How can a small protein hold on to a surface that mixes greasy side chains with charged ones and exposed loop backbone? Burying hydrocarbon pays, but polar groups that give up their water generally need a new partner. That is the problem at our site on the bacterial UPF0251 protein B4O97_04885.

The target sequence: MHNSEIPGSRKPGAPRKTRRYRPIGELRRFKPAGIPGSELKRQILHIDEFEAMRLCDLENLSQIEAAETMEVSRGTVQRLLLSGRAKVAGAILRGEMIILDEGEENDE

Our starting binder, a 73-residue helical miniprotein: SLEEAELWAGLFVVTLFRELPKEKGDMSPEEIKELVLRLAEIIFSHYAESDEEREEMMKVGRASVERVVKRYS

A model of the two together, with the target as the first chain:
Amino acid sequence: MHNSEIPGSRKPGAPRKTRRYRPIGELRRFKPAGIPGSELKRQILHIDEFEAMRLCDLENLSQIEAAETMEVSRGTVQRLLLSGRAKVAGAILRGEMIILDEGEENDE
Amino acid sequence: SLEEAELWAGLFVVTLFRELPKEKGDMSPEEIKELVLRLAEIIFSHYAESDEEREEMMKVGRASVERVVKRYS
């Protein structure tokens, strides 16, 4: 039911062309220096949360412009911003490692 | 890399500036800026891999929050 992927759709999954930014591998995690990641608590930041913040908070786009770029609703952008900002602020205040996640859930 | 550090520095400072007033309601934008930058100094000393990187992160963070503060003045 939650897996609505259509058999016979494009193989492999086409990259998201509207997201030509740096390879995620170098931005996948951000942590305090000198402490092994295994010793840090983790804060998961969804890639869409990060992207909304980058567009709105760093590149100064409106929520409508960000929604257009991300191909989601403006309300979705607002939700992503609220959630992402809380996660980032909490992680840096608590000294946690931030891990960017592309949103695939491993429990399914 | 320095580009990665600058990206996170801008996000960290602006995010702190936006989130801290929700907890303390009575601070002016200038007071919030000063608190955020003092916190950033501590935080970036832990995240940066060199003094040069830390100073650049602070420069970017200060510019970012000052831009936001100007919209409040």

Every structure and every effect on binding here is a computer prediction, with nothing measured. Each design edits the running best and is compared with it.

## Design 1

We begin with E3Y, F12Y and L16F in the binder's first helix. The starting binder has no reliable placement on the target, so we cannot say what the old residues touch. This is a poorer predicted binder. Its placement is uncertain too, leaving no contacts to explain why.

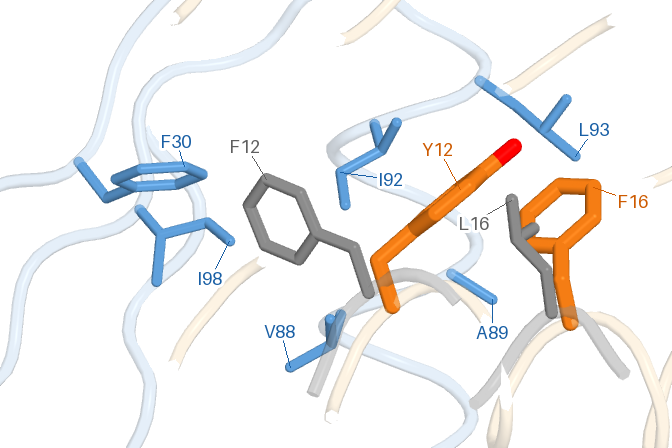
F12Y and L16F near target F30, I92 and L93, with old side chains gray, new ones orange and target residues blue. Each close-up shows one of several predicted models, with close polar atoms joined by dashes; the discussion ignores those that don't recur across predictions.

## Design 2

L39M replaces a second-helix leucine, whose contacts are unknown, with flexible methionine. Predicted binding is about the same, and the binder still has no settled position.

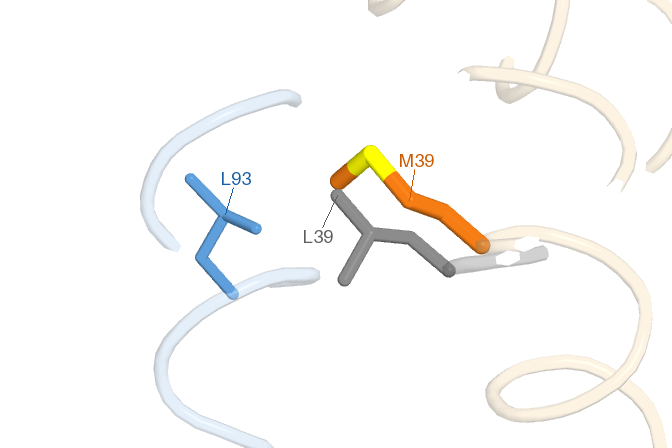
L39M beside target L93.

## Design 3

E4F and L39W put aromatic rings in the first and second helices, again at positions without known partners. The result is a poorer predicted binder. With docking unresolved, the cause is unclear, and we keep the starting sequence.

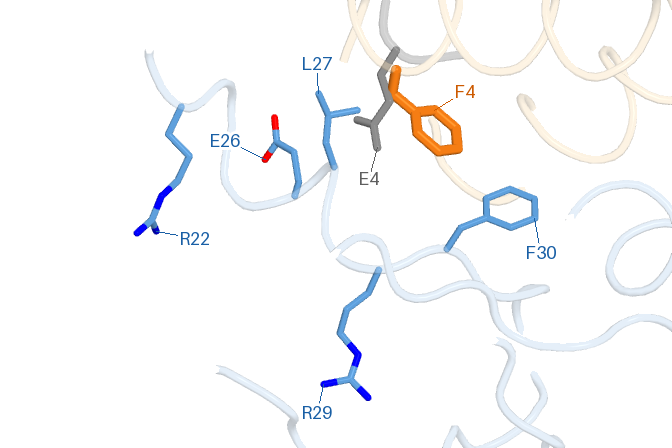
E4F near target E26, L27 and F30.

## Design 4

E4Q and E19I remove negative charges from the first helix, while H46R changes the second. None of the old residues has dependable contacts. This is a better predicted binder, and all three edits enter the running best.

Now we can see an interface. Q4 rests against target E26 and L27, I19 grazes target R85 and A89, and R46 forms a backbone-to-backbone hydrogen bond with target A33. Neutral glutamine may suit a spot beside a glutamate, but no edit can take individual credit.

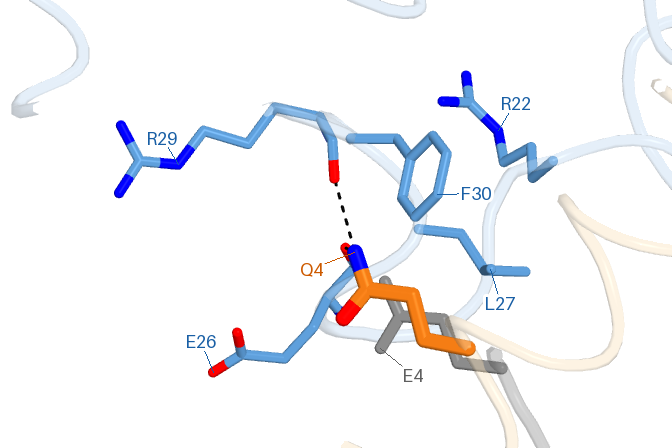
E4Q near target E26, L27 and F30.

## Design 5

W8M and T15S shrink two first-helix side chains. W8 lies against target F30, L45, F50, I98 and L100, and T15 against target M53 and R85. We get a far better predicted binder, and both edits carry forward.

M8 contacts target F30, V88 and I98, S15 keeps only target R85, and binder I43 eases off target I92. The improvement thus comes with less contact at these positions. Perhaps the helix sits more comfortably, though we cannot separate the two edits.

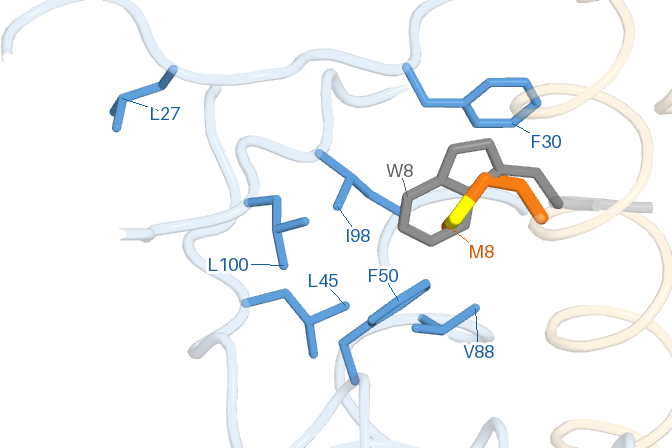
W8M among target F30, F50, V88 and I98.

## Design 6

I43A trims a second-helix isoleucine that only brushes target I92. This is a far better predicted binder and becomes the running best.

Alanine still only brushes target I92, but binder Y47 gains packing on target G95 and a hydrogen bond to the backbone of target A91. Removing the branched side chain probably lets this helix settle. The gain comes despite losing binder R18's salt bridge with target D57 and binder R67's hydrogen bond to the target L58 backbone.

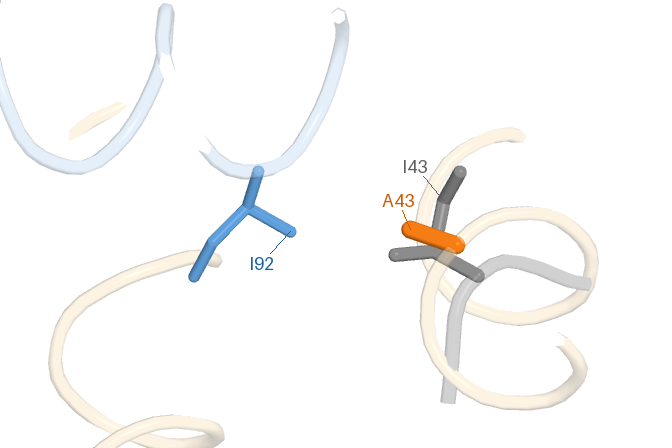
I43A beside target I92.

## Design 7

Y47W enlarges that second-helix ring. The tyrosine nestles among target F30, K31, P32, I92 and G95, hydrogen bonding to the backbone of target A91 and E96. Tryptophan makes a far poorer predicted binder.

It keeps those packing partners, adds packing on target E96 and shifts its hydrogen bonding to the target I92 backbone. The R18 bridge to target D57 also returns. Contacts remain plentiful, so the likely trouble is the larger ring's fit.

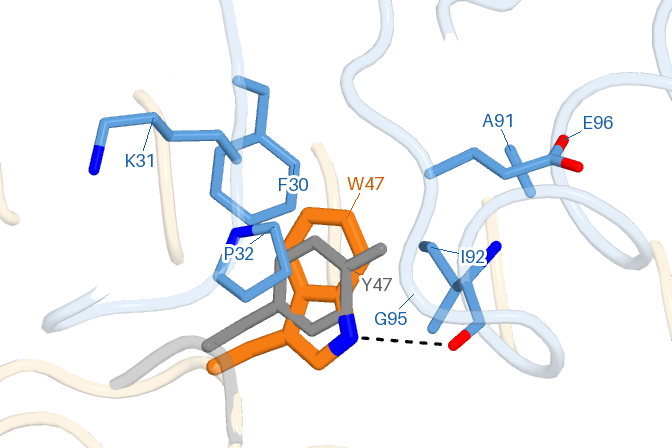
Y47W among target F30, P32, I92 and G95.

## Design 8

E49Y changes a binder loop residue that skims target A33. The design is neither a better nor a poorer predicted binder. Tyrosine packs on target A33, and contacts appear elsewhere, including the R18 salt bridge, without evident benefit. The running best stands.

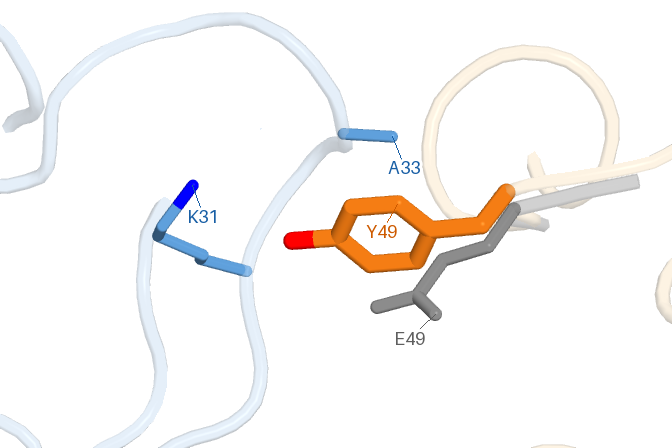
E49Y near target K31 and A33.

## Design 9

R18K swaps positive side chains in the first helix, where R18 leans on the similarly charged target R85. Predicted binding is essentially unchanged. Lysine preserves both the packing and the potential repulsion, which may be why.

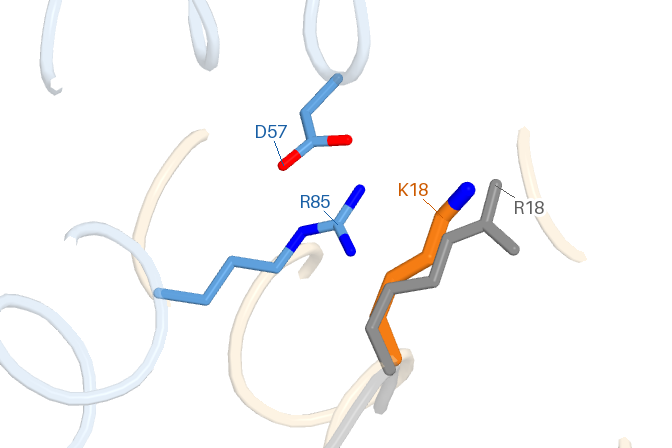
R18K near target D57 and R85.

## Design 10

Here R18K joins G25P and Y47F. R18 lies against target R85, loop residue G25 has no lasting target contact, and Y47 packs and hydrogen bonds around target P32 and G95. This is a comparable predicted binder.

K18 stays by target R85, and P25 finds no partner. F47 keeps the tyrosine's packing without its hydrogen bonds, suggesting that the ring matters more than the hydroxyl.

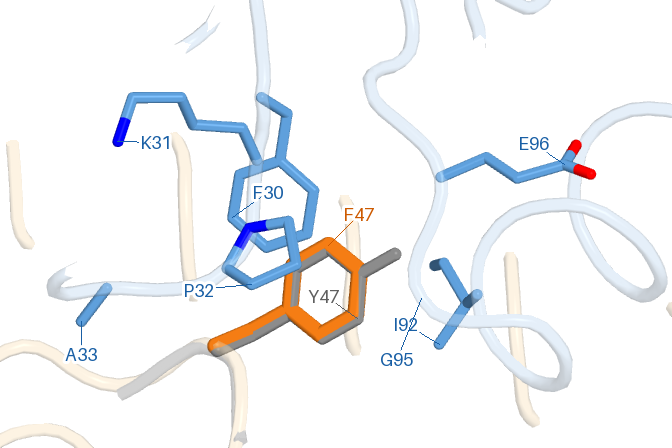
Y47F among target F30, P32, I92 and G95.

## Design 11

M8W restores the first-helix tryptophan, alongside Y47F. M8 currently touches target F30 and V88, and Y47 occupies its niche by target P32. We get an equivalent predicted binder.

W8 reaches target L27, L45, F50 and I98 as well, while F47 packs as before. So tryptophan is tolerated here. That hints that T15S mattered in design 5, although the surrounding sequence now differs.

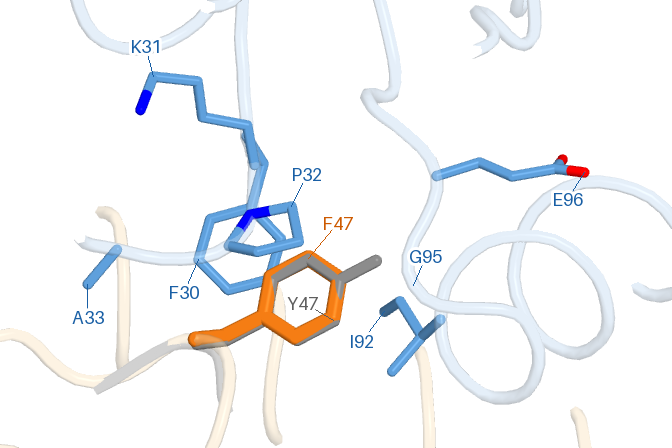
Y47F near target F30, K31 and P32.

## Design 12

Y47F now comes with R71Q in the third helix. Y47 packs and hydrogen bonds as described, and R71 hydrogen bonds to target N60. The prediction for binding hardly moves. F47 retains the packing and Q71 the bond to target N60, so that bond apparently needs no positive charge.

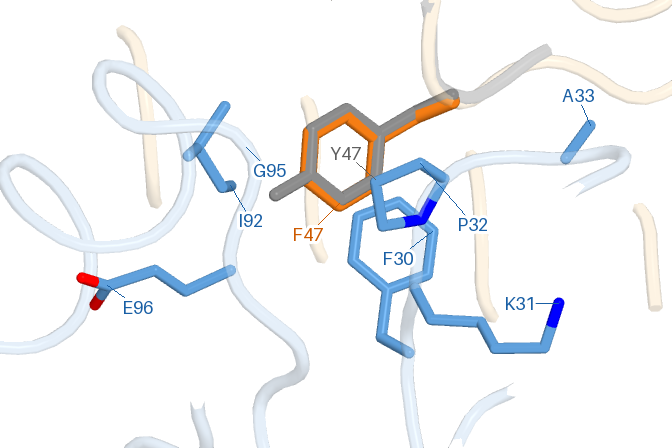
Y47F near target I92, G95 and E96.

## Design 13

L39H puts a polar ring where a second-helix leucine lightly touches target L93. This is a similar predicted binder. H39 and binder L16 both pack on target L93, but closer contact at this edge seems to offer little.

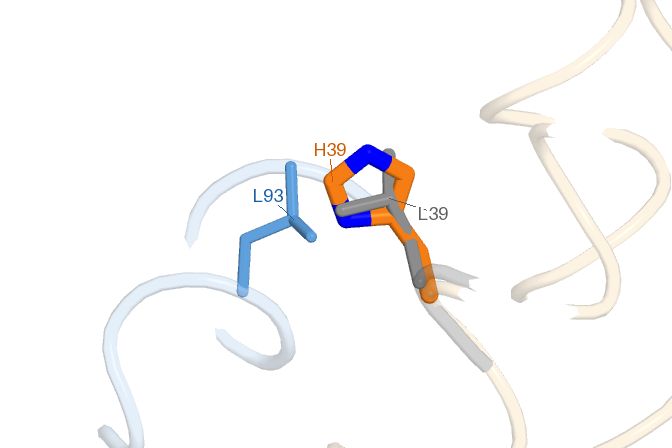
L39H beside target L93.

## Design 14

R18K and Y47F return as a pair, replacing the arginine against target R85 and the tyrosine by target P32. The design is on a par with the running best as a predicted binder. F47 packs without hydrogen bonding, and K18 forms a salt bridge with target D57 while staying near target R85. Again, that bridge brings no apparent advantage.

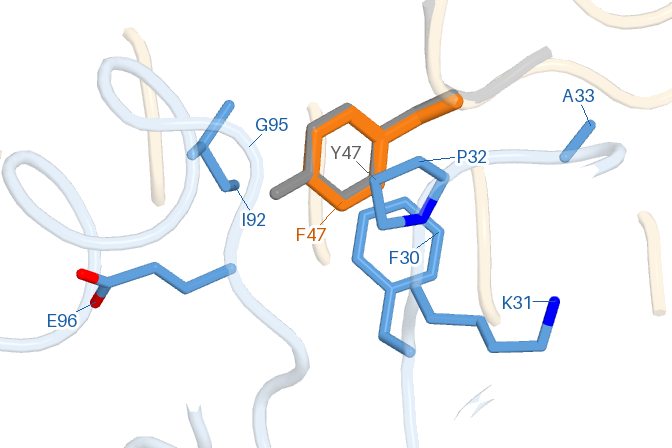
Y47F near target P32, A33 and G95.

## Design 15

G61A adds a methyl group to a third-helix position with no consistent target contact. Predicted binding holds steady. Alanine generally favors helices, but it finds no target partner either.

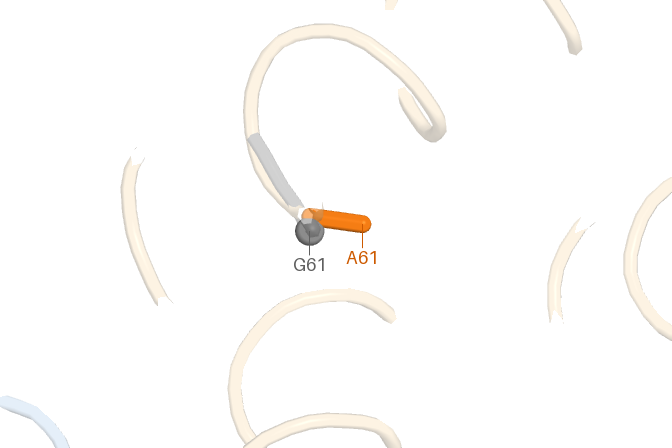
G61A, with no target residue close enough to draw.

## Design 16

R67H shortens a third-helix residue that hydrogen bonds to target N60 and the target D57 backbone. It is about as good a predicted binder. Histidine loses the backbone bond but bonds to and packs on target N60, while binder R71 gains a bond to that residue's backbone. These exchanges may balance out.

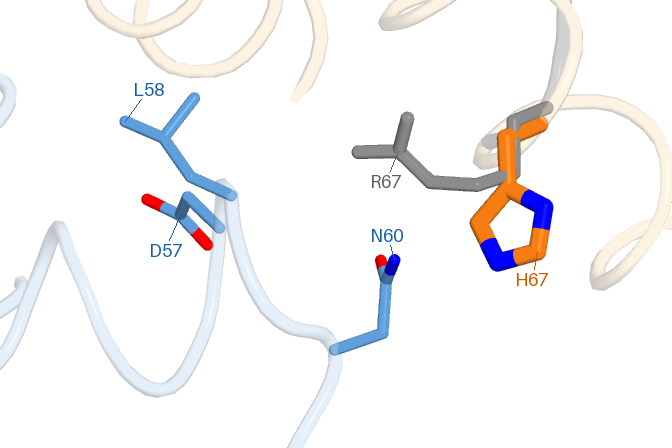
R67H near target D57, L58 and N60.

## Design 17

R46Q removes a charge from the second helix. R46 pairs its backbone with that of target A33 and hydrogen bonds to the target L93 backbone. The outcome is a comparable predicted binder. Glutamine loses the bond to target L93 but keeps the backbone pairing, which plausibly depends little on the side chain.

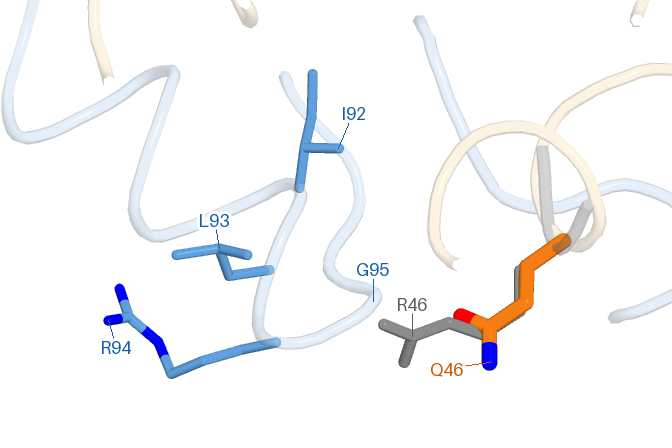
R46Q near target I92, L93, R94 and G95.

## Design 18

F12M and L16F move an aromatic ring one turn along the first helix. F12 sits on target A89, I92 and L93, and L16 on target A89. This is a far poorer predicted binder.

M12 shifts to target F30 and V88 while keeping I92, and F16 covers target A89 and L93. The patch may need a ring at binder position 12, or resist extra bulk at 16. L16F also appears in design 1, but never alone, so we cannot assign blame.

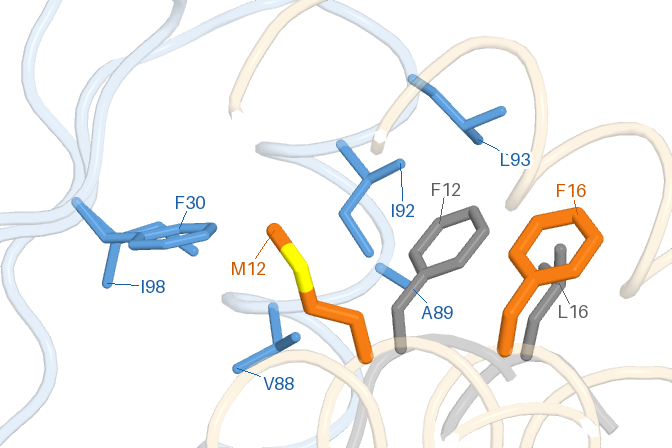
F12M and L16F near target V88, A89, I92 and L93.

## What the target wants

The best overall is design 6, carrying E4Q, W8M, T15S, E19I, I43A and H46R. It is a far better predicted binder than the start, with a confidently modelled interface.

Its sequence: SLEQAELMAGLFVVSLFRILPKEKGDMSPEEIKELVLRLAEIAFSRYAESDEEREEMMKVGRASVERVVKRYS

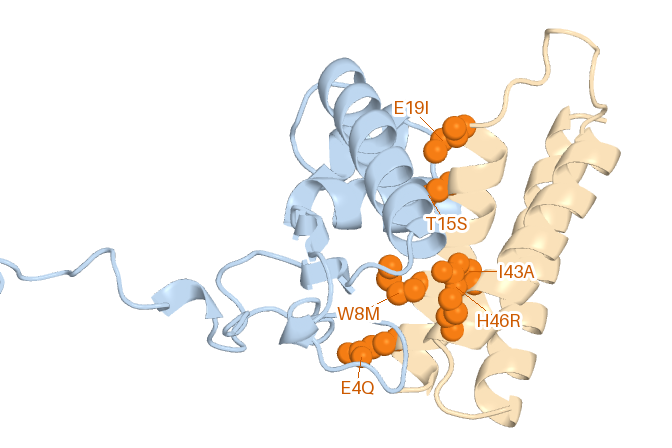
The final complex, with the target pale blue, the binder pale orange and side chains that differ from the start as orange spheres.

The predictions favor a hydrophobic face on the binder's first helix: L7 and L11 against target F50 and L58, methionine or tryptophan at position 8 against target F30, and F12 with L16 over the patch around target A89. Neutral Q4, small S15 and hydrophobic I19 accompany the gains, though none is tested alone.

On the binder's second helix, they favor a small residue at 43 and tyrosine or phenylalanine at 47, tucked among target F30, P32, I92 and G95. The polar rim is more forgiving: binder position 46 bonds through its backbone, while 67 and 71 reach target N60 with more than one kind of hydrogen-bonding side chain.

They disfavor isoleucine at binder position 43, tryptophan at 47, and F12M combined with L16F. Extra edge contacts and the salt bridge to target D57 bring no evident gain. In these models, the fit of the buried side chains appears to matter most.